A nanobody against a DUF1059 domain-containing protein

A phenylalanine sat on a helix of the target, a DUF1059 domain-containing protein from Actinomycetota, with a methionine beside it and a strand nearby. This was the surface addressed by the binder, a nanobody. All structures and outcomes here were computed, and none was confirmed by experiment.

Target sequence: MSPDGDAPKELEFHYVLDCPCGTTLTGDTEDDIVDVSFAHLREKHPDMADDYERDHILFMARRVVKR

Starting binder: EVQLVESGGGLVQPGGSLRLSCAASGRTVSDLDMAWFRQAPGQEREFVAGISSDLDTILYADSVRGRFTNSRDNSKNTLYLQMNSLRAEDTAVYYCAAAEPSVLGNPLSTSFYDYWGQGTLVTVSS

Here is the predicted structure of the unmutated complex.
Amino acid sequence: MSPDGDAPKELEFHYVLDCPCGTTLTGDTEDDIVDVSFAHLREKHPDMADDYERDHILFMARRVVKR
Amino acid sequence: EVQLVESGGGLVQPGGSLRLSCAASGRTVSDLDMAWFRQAPGQEREFVAGISSDLDTILYADSVRGRFTNSRDNSKNTLYLQMNSLRAEDTAVYYCAAAEPSVLGNPLSTSFYDYWGQGTLVTVSS
């Protein structure tokens, strides 16, 4: 999320989205998970790729604390 | 286990407003992707608005964008749909739906959602 002085900076998050095909998609930022997800859709699910927008990806993804 | 109960439907004149509520039990509303669908007689259920569990991403169908507002009150475990500038074509049974997060699918499709309420009727008529 946005870097500012109000939040604990040592907590790190990334974004995760699981595809039913068995691939787990991850990204360090909202833009990253969106880019990775569209790349995956275009390569593995081309019939579906044009049906998605950025907000659909962000709707489905979850934010997970990095381990 | 997860139960969703809609309320707030009724008869309203065109241009009027209603606020629908979806009270959830069995799970916290912030742990689920949630949406409103509606079904007019003789039609399939259609997506109206959604709100994601974790990122609070909000989706709207084009037909309602700018008129409806989707929101969540975690302290009451309730999802709301504020409907303004209502039109005759908004007449339908409105359903609350919920899905487990983090699975790629089609959030505009009924098949994406695992849990459903029984619906609340909204009638917009002069």

Numbering runs sequentially along each chain, without an antibody scheme. Initially, the binder's D33 in CDR1, S52, T57 and L59 in CDR2, and P107 in CDR3 surrounded that phenylalanine, target F59. The binder's S102 and L104, also in CDR3, made backbone hydrogen bonds with target D18. Each variant was built on the running best and compared with it.

In the presence of L55→G + Y113→F, predicted binding appeared enhanced. The CDR2 leucine had rested against target Y15 and L58, and the CDR3 tyrosine had grazed target F59; neither replacement made steady contact. Binder P107 gained packing on target H56, while binder S102 lost it on target R62. These changes did not clearly explain the gain. Both edits were carried forward.

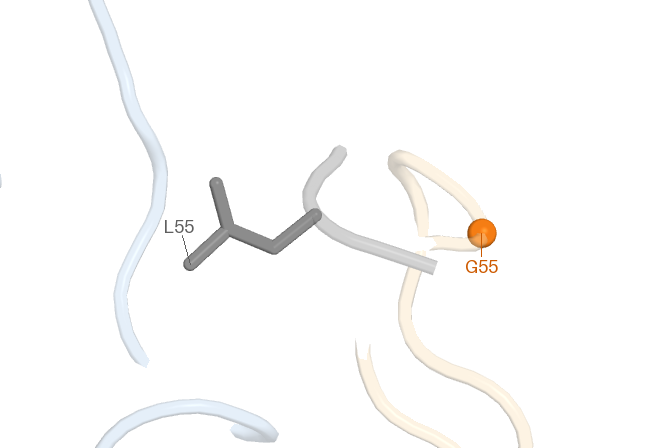
L55→G, with the old binder laid onto the new pose and no target residue close enough to draw; close-ups show old side chains in gray, new ones in orange and target residues in blue. Dashes in these pictures mark polar contacts in a single prediction; the text counts only contacts that most of the models share.

L59→T + G105→P greatly impaired modelled binding, and no reliable pose emerged. Binder L59 had covered target D55, H56 and F59, while the backbone of binder G105 had hydrogen-bonded to target Y52. Threonine offers less hydrophobic reach, and proline restricts the backbone and lacks an amide hydrogen, so either could have been responsible.

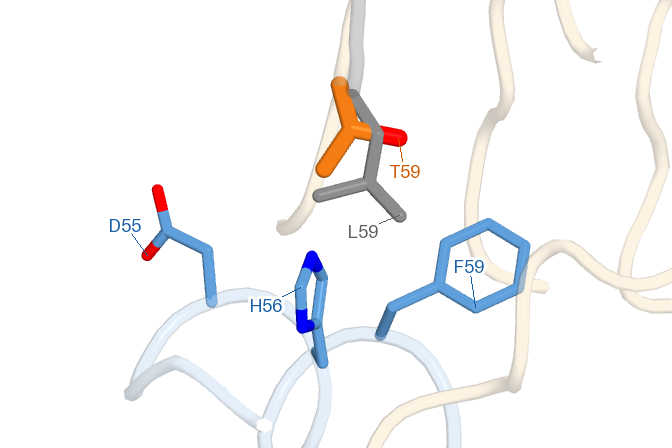
L59→T laid onto the earlier pose, beside target D55, H56 and F59.

Predicted binding after S52→F + L104→V was far worse than that of the running best, with the binder's placement uncertain. Binder S52 had lain against target F59, perhaps leaving no room for a ring. Binder L104 had nestled among target L17, C19, Y52 and M60, a largely hydrophobic pocket that the shorter valine might underfill.

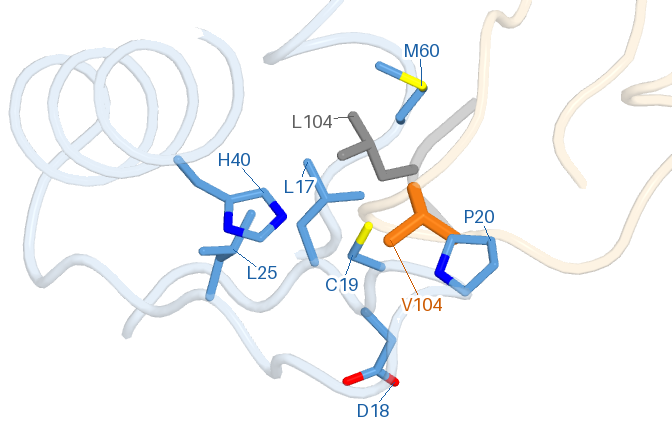
L104→V laid onto the earlier pose, near target L17, C19 and M60.

G105→W + F112→L probably impaired binding, according to a prediction that gave no dependable pose. Tryptophan put great bulk where the binder's glycine had approached target Y52, and leucine removed the CDR3 ring that had leaned on target M60. Their effects could not be separated.

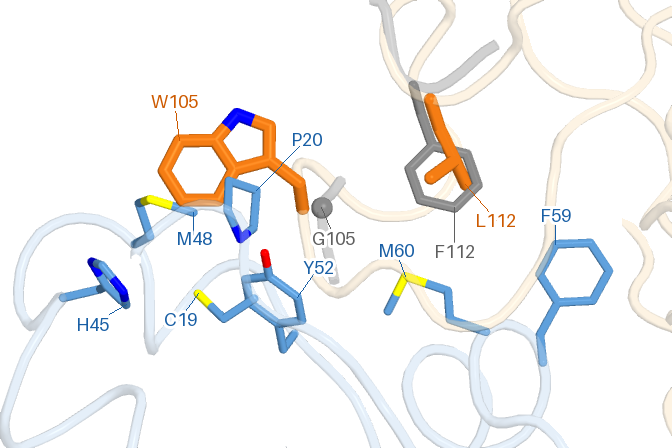
G105→W + F112→L, with target P20, Y52, F59 and M60.

With I51→V + L104→Q, modelled binding appeared greatly diminished, and the pose was unresolved. Binder I51, in CDR2, had only brushed target F59. The likelier cause was glutamine at binder position 104, since a polar amide is costly to bury among hydrophobic side chains.

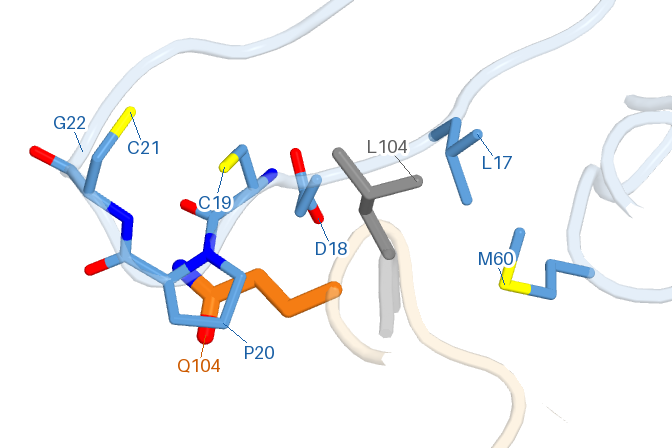
L104→Q laid onto the earlier pose, near target L17, C19 and M60.

G50→N + G105→D sharply weakened predicted binding and left no trustworthy pose. Binder G50 had lain at the fringe of target F59, and binder G105 against target Y52. Both edits added polar side chains where there had been none, possibly crowding the interface or straining the loops.

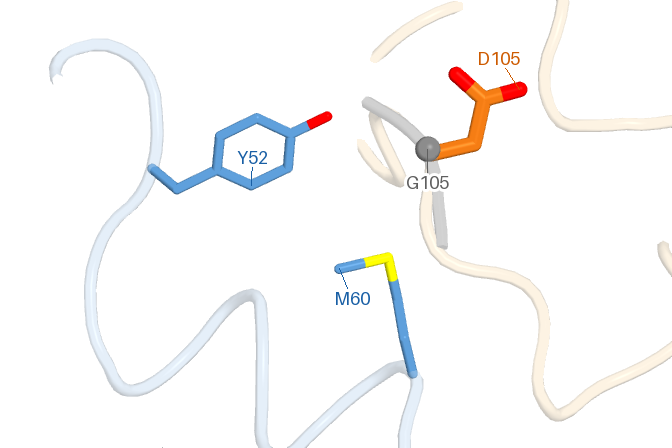
G105→D, with target Y52 and M60.

Computed binding after L104→V + F112→D fell far below that of the running best, without a convincing pose. One edit shortened the binder's pocket-filling leucine. The other exchanged the ring on target M60 for a carboxylate, a poor partner for methionine.

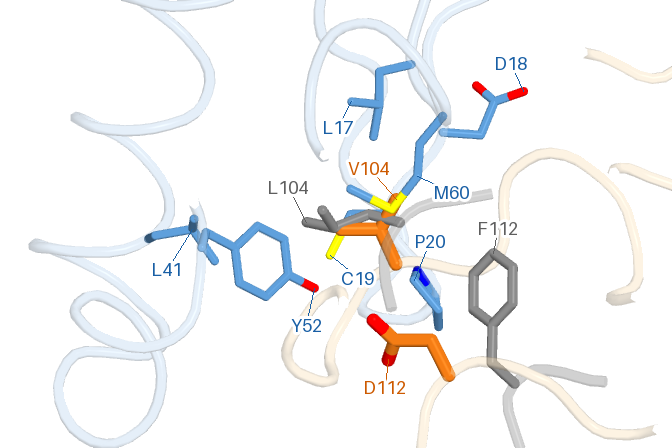
L104→V + F112→D, with target L17, C19, Y52 and M60.

S102→G + F112→Y was predicted to improve binding greatly. Binder G102 gave up the serine's hydrogen bond to the backbone of target V16 but retained the backbone bonds with target D18 and M60. Binder Y112 packed on target M60 as phenylalanine had. Elsewhere, binder D56 gained a salt bridge with target R63, and binder P101 lost its packing on target R62. Glycine may have eased the loop's fit, though neither edit was tested alone. This variant became the running best.

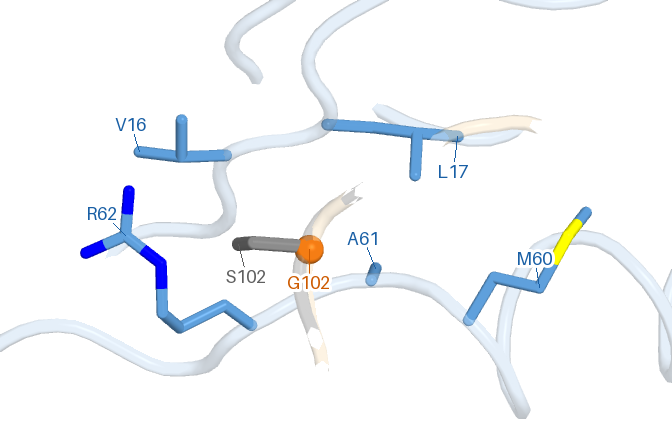
S102→G, with target V16, L17, M60 and R62.

In the presence of G102→R + P107→L, predicted binding appeared much diminished, and no pose was assured. Arginine introduced a long, charged side chain where the binder's backbone met target D18 and M60. Leucine replaced the rigid proline that had lain across target H56, F59 and M60, perhaps loosening CDR3.

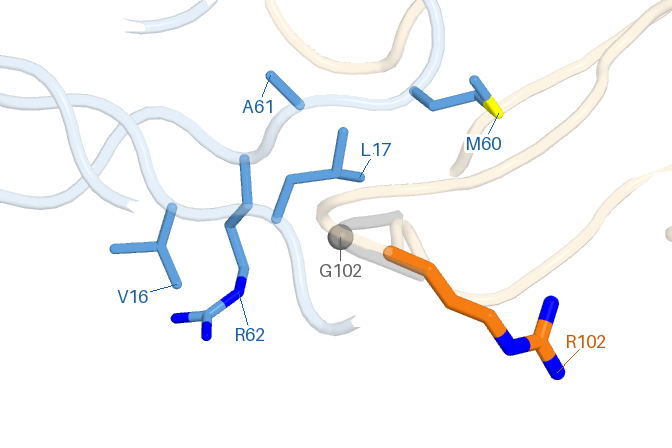
G102→R laid onto the earlier pose, near target V16, M60 and R62.

S52→G + P101→F impaired modelled binding. Without its side chain, binder position 52 scarcely reached target F59, and the new CDR3 ring only skimmed target R62. Binder E100 gained a backbone hydrogen bond to target R62, and binder Y112 gained packing on target F59. However, binder D56 lost its salt bridge and binder G102 its bond to target M60, suggesting a less favorable seating of the loops.

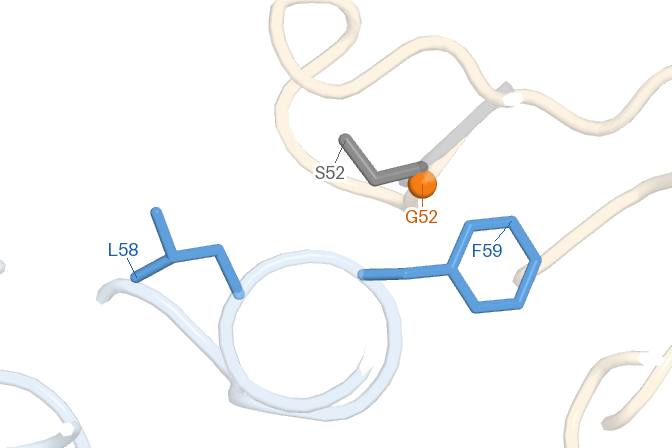
S52→G, beside target L58 and F59.

Predicted binding after T57→V + V103→F was worse than that of the running best. Binder V57 packed on target D55, L58 and F59 just as the similarly shaped threonine had. At binder position 103, packing moved from target P20 to D18. An aromatic ring may have suited that acidic neighbor poorly, but the contacts did not settle the cause.

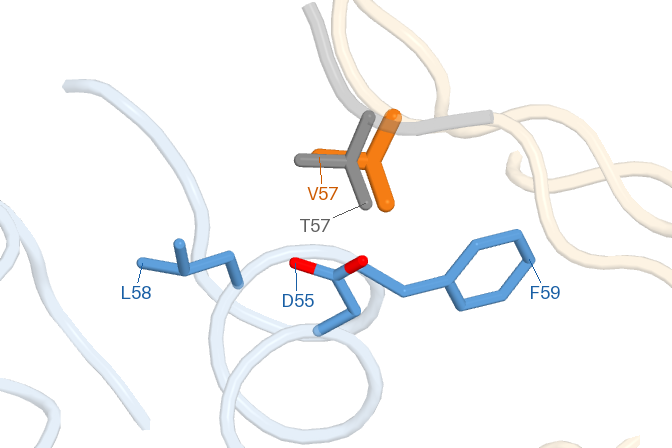
T57→V, beside target D55, L58 and F59.

L104→V + G105→D probably impaired binding, as modelled. Binder V104 kept the backbone bond with target D18 and the packing on target L17 and C19, but no longer reached target Y52 or M60. Binder D105 preserved the backbone bond to target Y52, and binder Y112 added contact with target F59. The underfilled pocket was a plausible cause, consistent with the earlier variants carrying this valine.

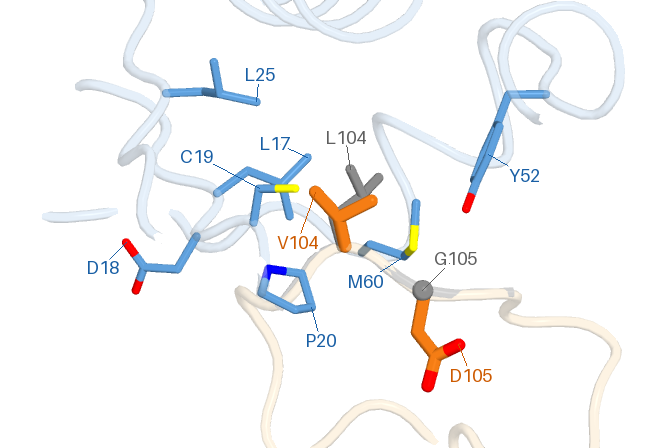
L104→V + G105→D, with target L17, C19, Y52 and M60.

With D33→I + D54→S, predicted binding appeared enhanced. The CDR1 aspartate had packed on target F59, whereas isoleucine covered both F59 and M60, plausibly a better match for these nonpolar side chains. In CDR2, serine settled against target R63, which the aspartate by then hardly touched. Binder P101 regained target R62, while binder V103 lost target P20. The edits were carried forward together.

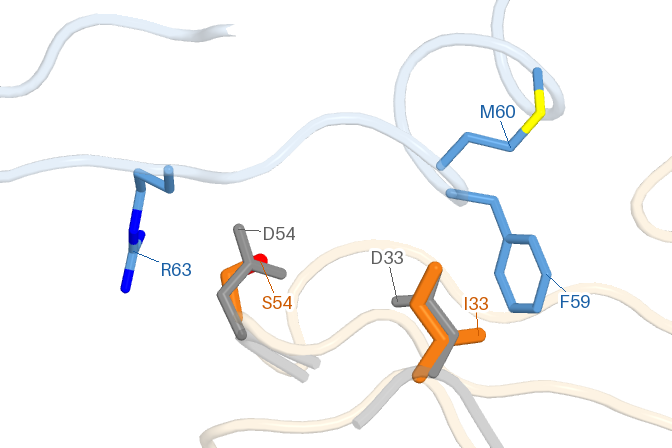
D33→I + D54→S, with target F59, M60 and R63.

I51→L + G102→L greatly reduced computed binding. Binder position 51 stayed marginal to target F59. Binder L102 kept the backbone bonds and even added packing on target V16 and R62, so lost contacts did not explain the result. Strain from either edit was possible.

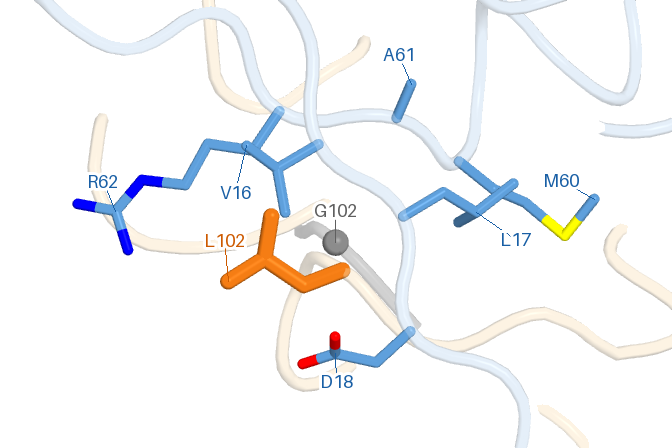
G102→L, with target V16, D18, M60 and R62.

Modelled binding after I33→R + D56→E was poorer than that of the running best. Binder R33 hydrogen-bonded to the backbone of target F59 and A61 and still packed on F59, but lost target M60. Binder E56 kept the salt bridge with target R63 and shed the aspartate's closeness to the like-charged target E30. Binder S52 slipped off target F59. The polar gains apparently did not repay the lost packing.

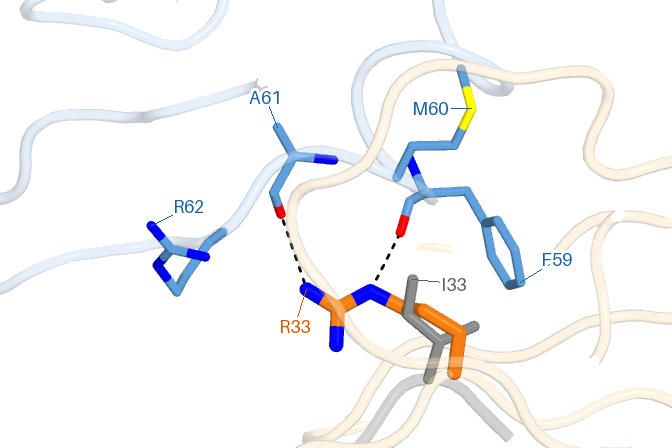
I33→R, with target F59, M60, A61 and R62.

G102→S + V103→Q was predicted to impair binding. The binder's restored serine made the same backbone bonds as glycine, and glutamine, like valine, only grazed target L17, D18 and M60. The contacts offered no explanation, although the outcome fitted a preference for glycine at binder position 102.

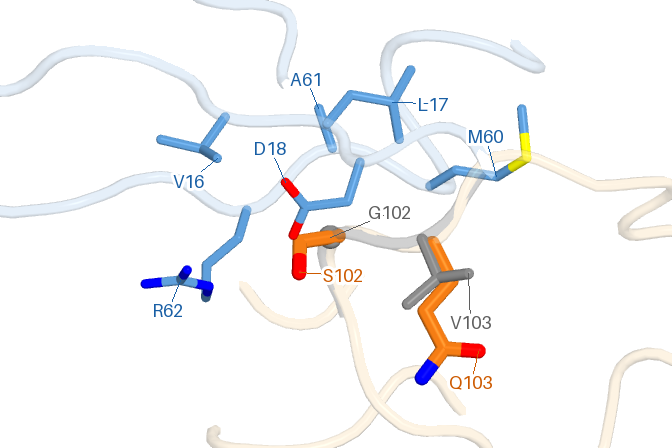
G102→S + V103→Q, with target L17, D18, M60 and R62.

In the presence of P101→Q + G105→L, predicted binding appeared greatly diminished. Binder Q101 kept the proline's packing on target R62, extended it to A61, and hydrogen-bonded to the backbone of target F59, M60 and A61. Binder L105 retained the bond to target Y52 and reached target P20, and binder V103 and N106 also gained contacts. Yet binder I33 lost target M60, and binder S52 lost target F59. Replacing proline and glycine may have reshaped CDR3 at the expense of that packing.

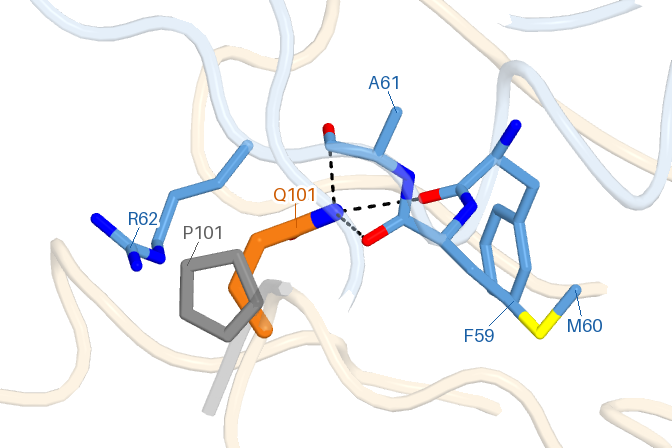
P101→Q, with target F59, M60, A61 and R62.

The best design overall carried D33→I + D54→S + L55→G + S102→G + F112→Y + Y113→F. It had a confidently modelled interface and was predicted to bind far better than the starting nanobody.

Final binder: EVQLVESGGGLVQPGGSLRLSCAASGRTVSDLIMAWFRQAPGQEREFVAGISSSGDTILYADSVRGRFTNSRDNSKNTLYLQMNSLRAEDTAVYYCAAAEPGVLGNPLSTSYFDYWGQGTLVTVSS

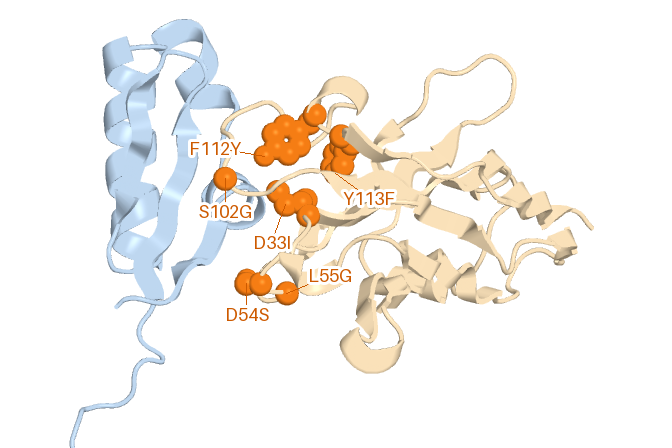
The whole final complex, with the target in pale blue, the binder in pale orange and side chains that differ from the start as orange spheres.

For this target, the predictions favored close, largely nonpolar cover of F59 and M60. The binder supplied it through I33, a small S52, T57, L59, P107 and aromatic rings at 112 and 113. Along the target's strand, they favored backbone pairing with D18, with glycine at binder position 102, a leucine at 104 long enough to reach target Y52 and M60, and glycine at 105. At the edge, binder P101 rested on target R62, while S54 and the acidic D56 met target R63.

The predictions disfavored variants with shorter or polar residues at binder position 104, side chains added at 102 or 105, charge at 33 or 112, or replacement of the prolines at 101 and 107. Because edits came in pairs, these preferences remained inferences. Extra hydrogen bonds were no assurance of better predicted binding when packing on target F59 and M60 was lost.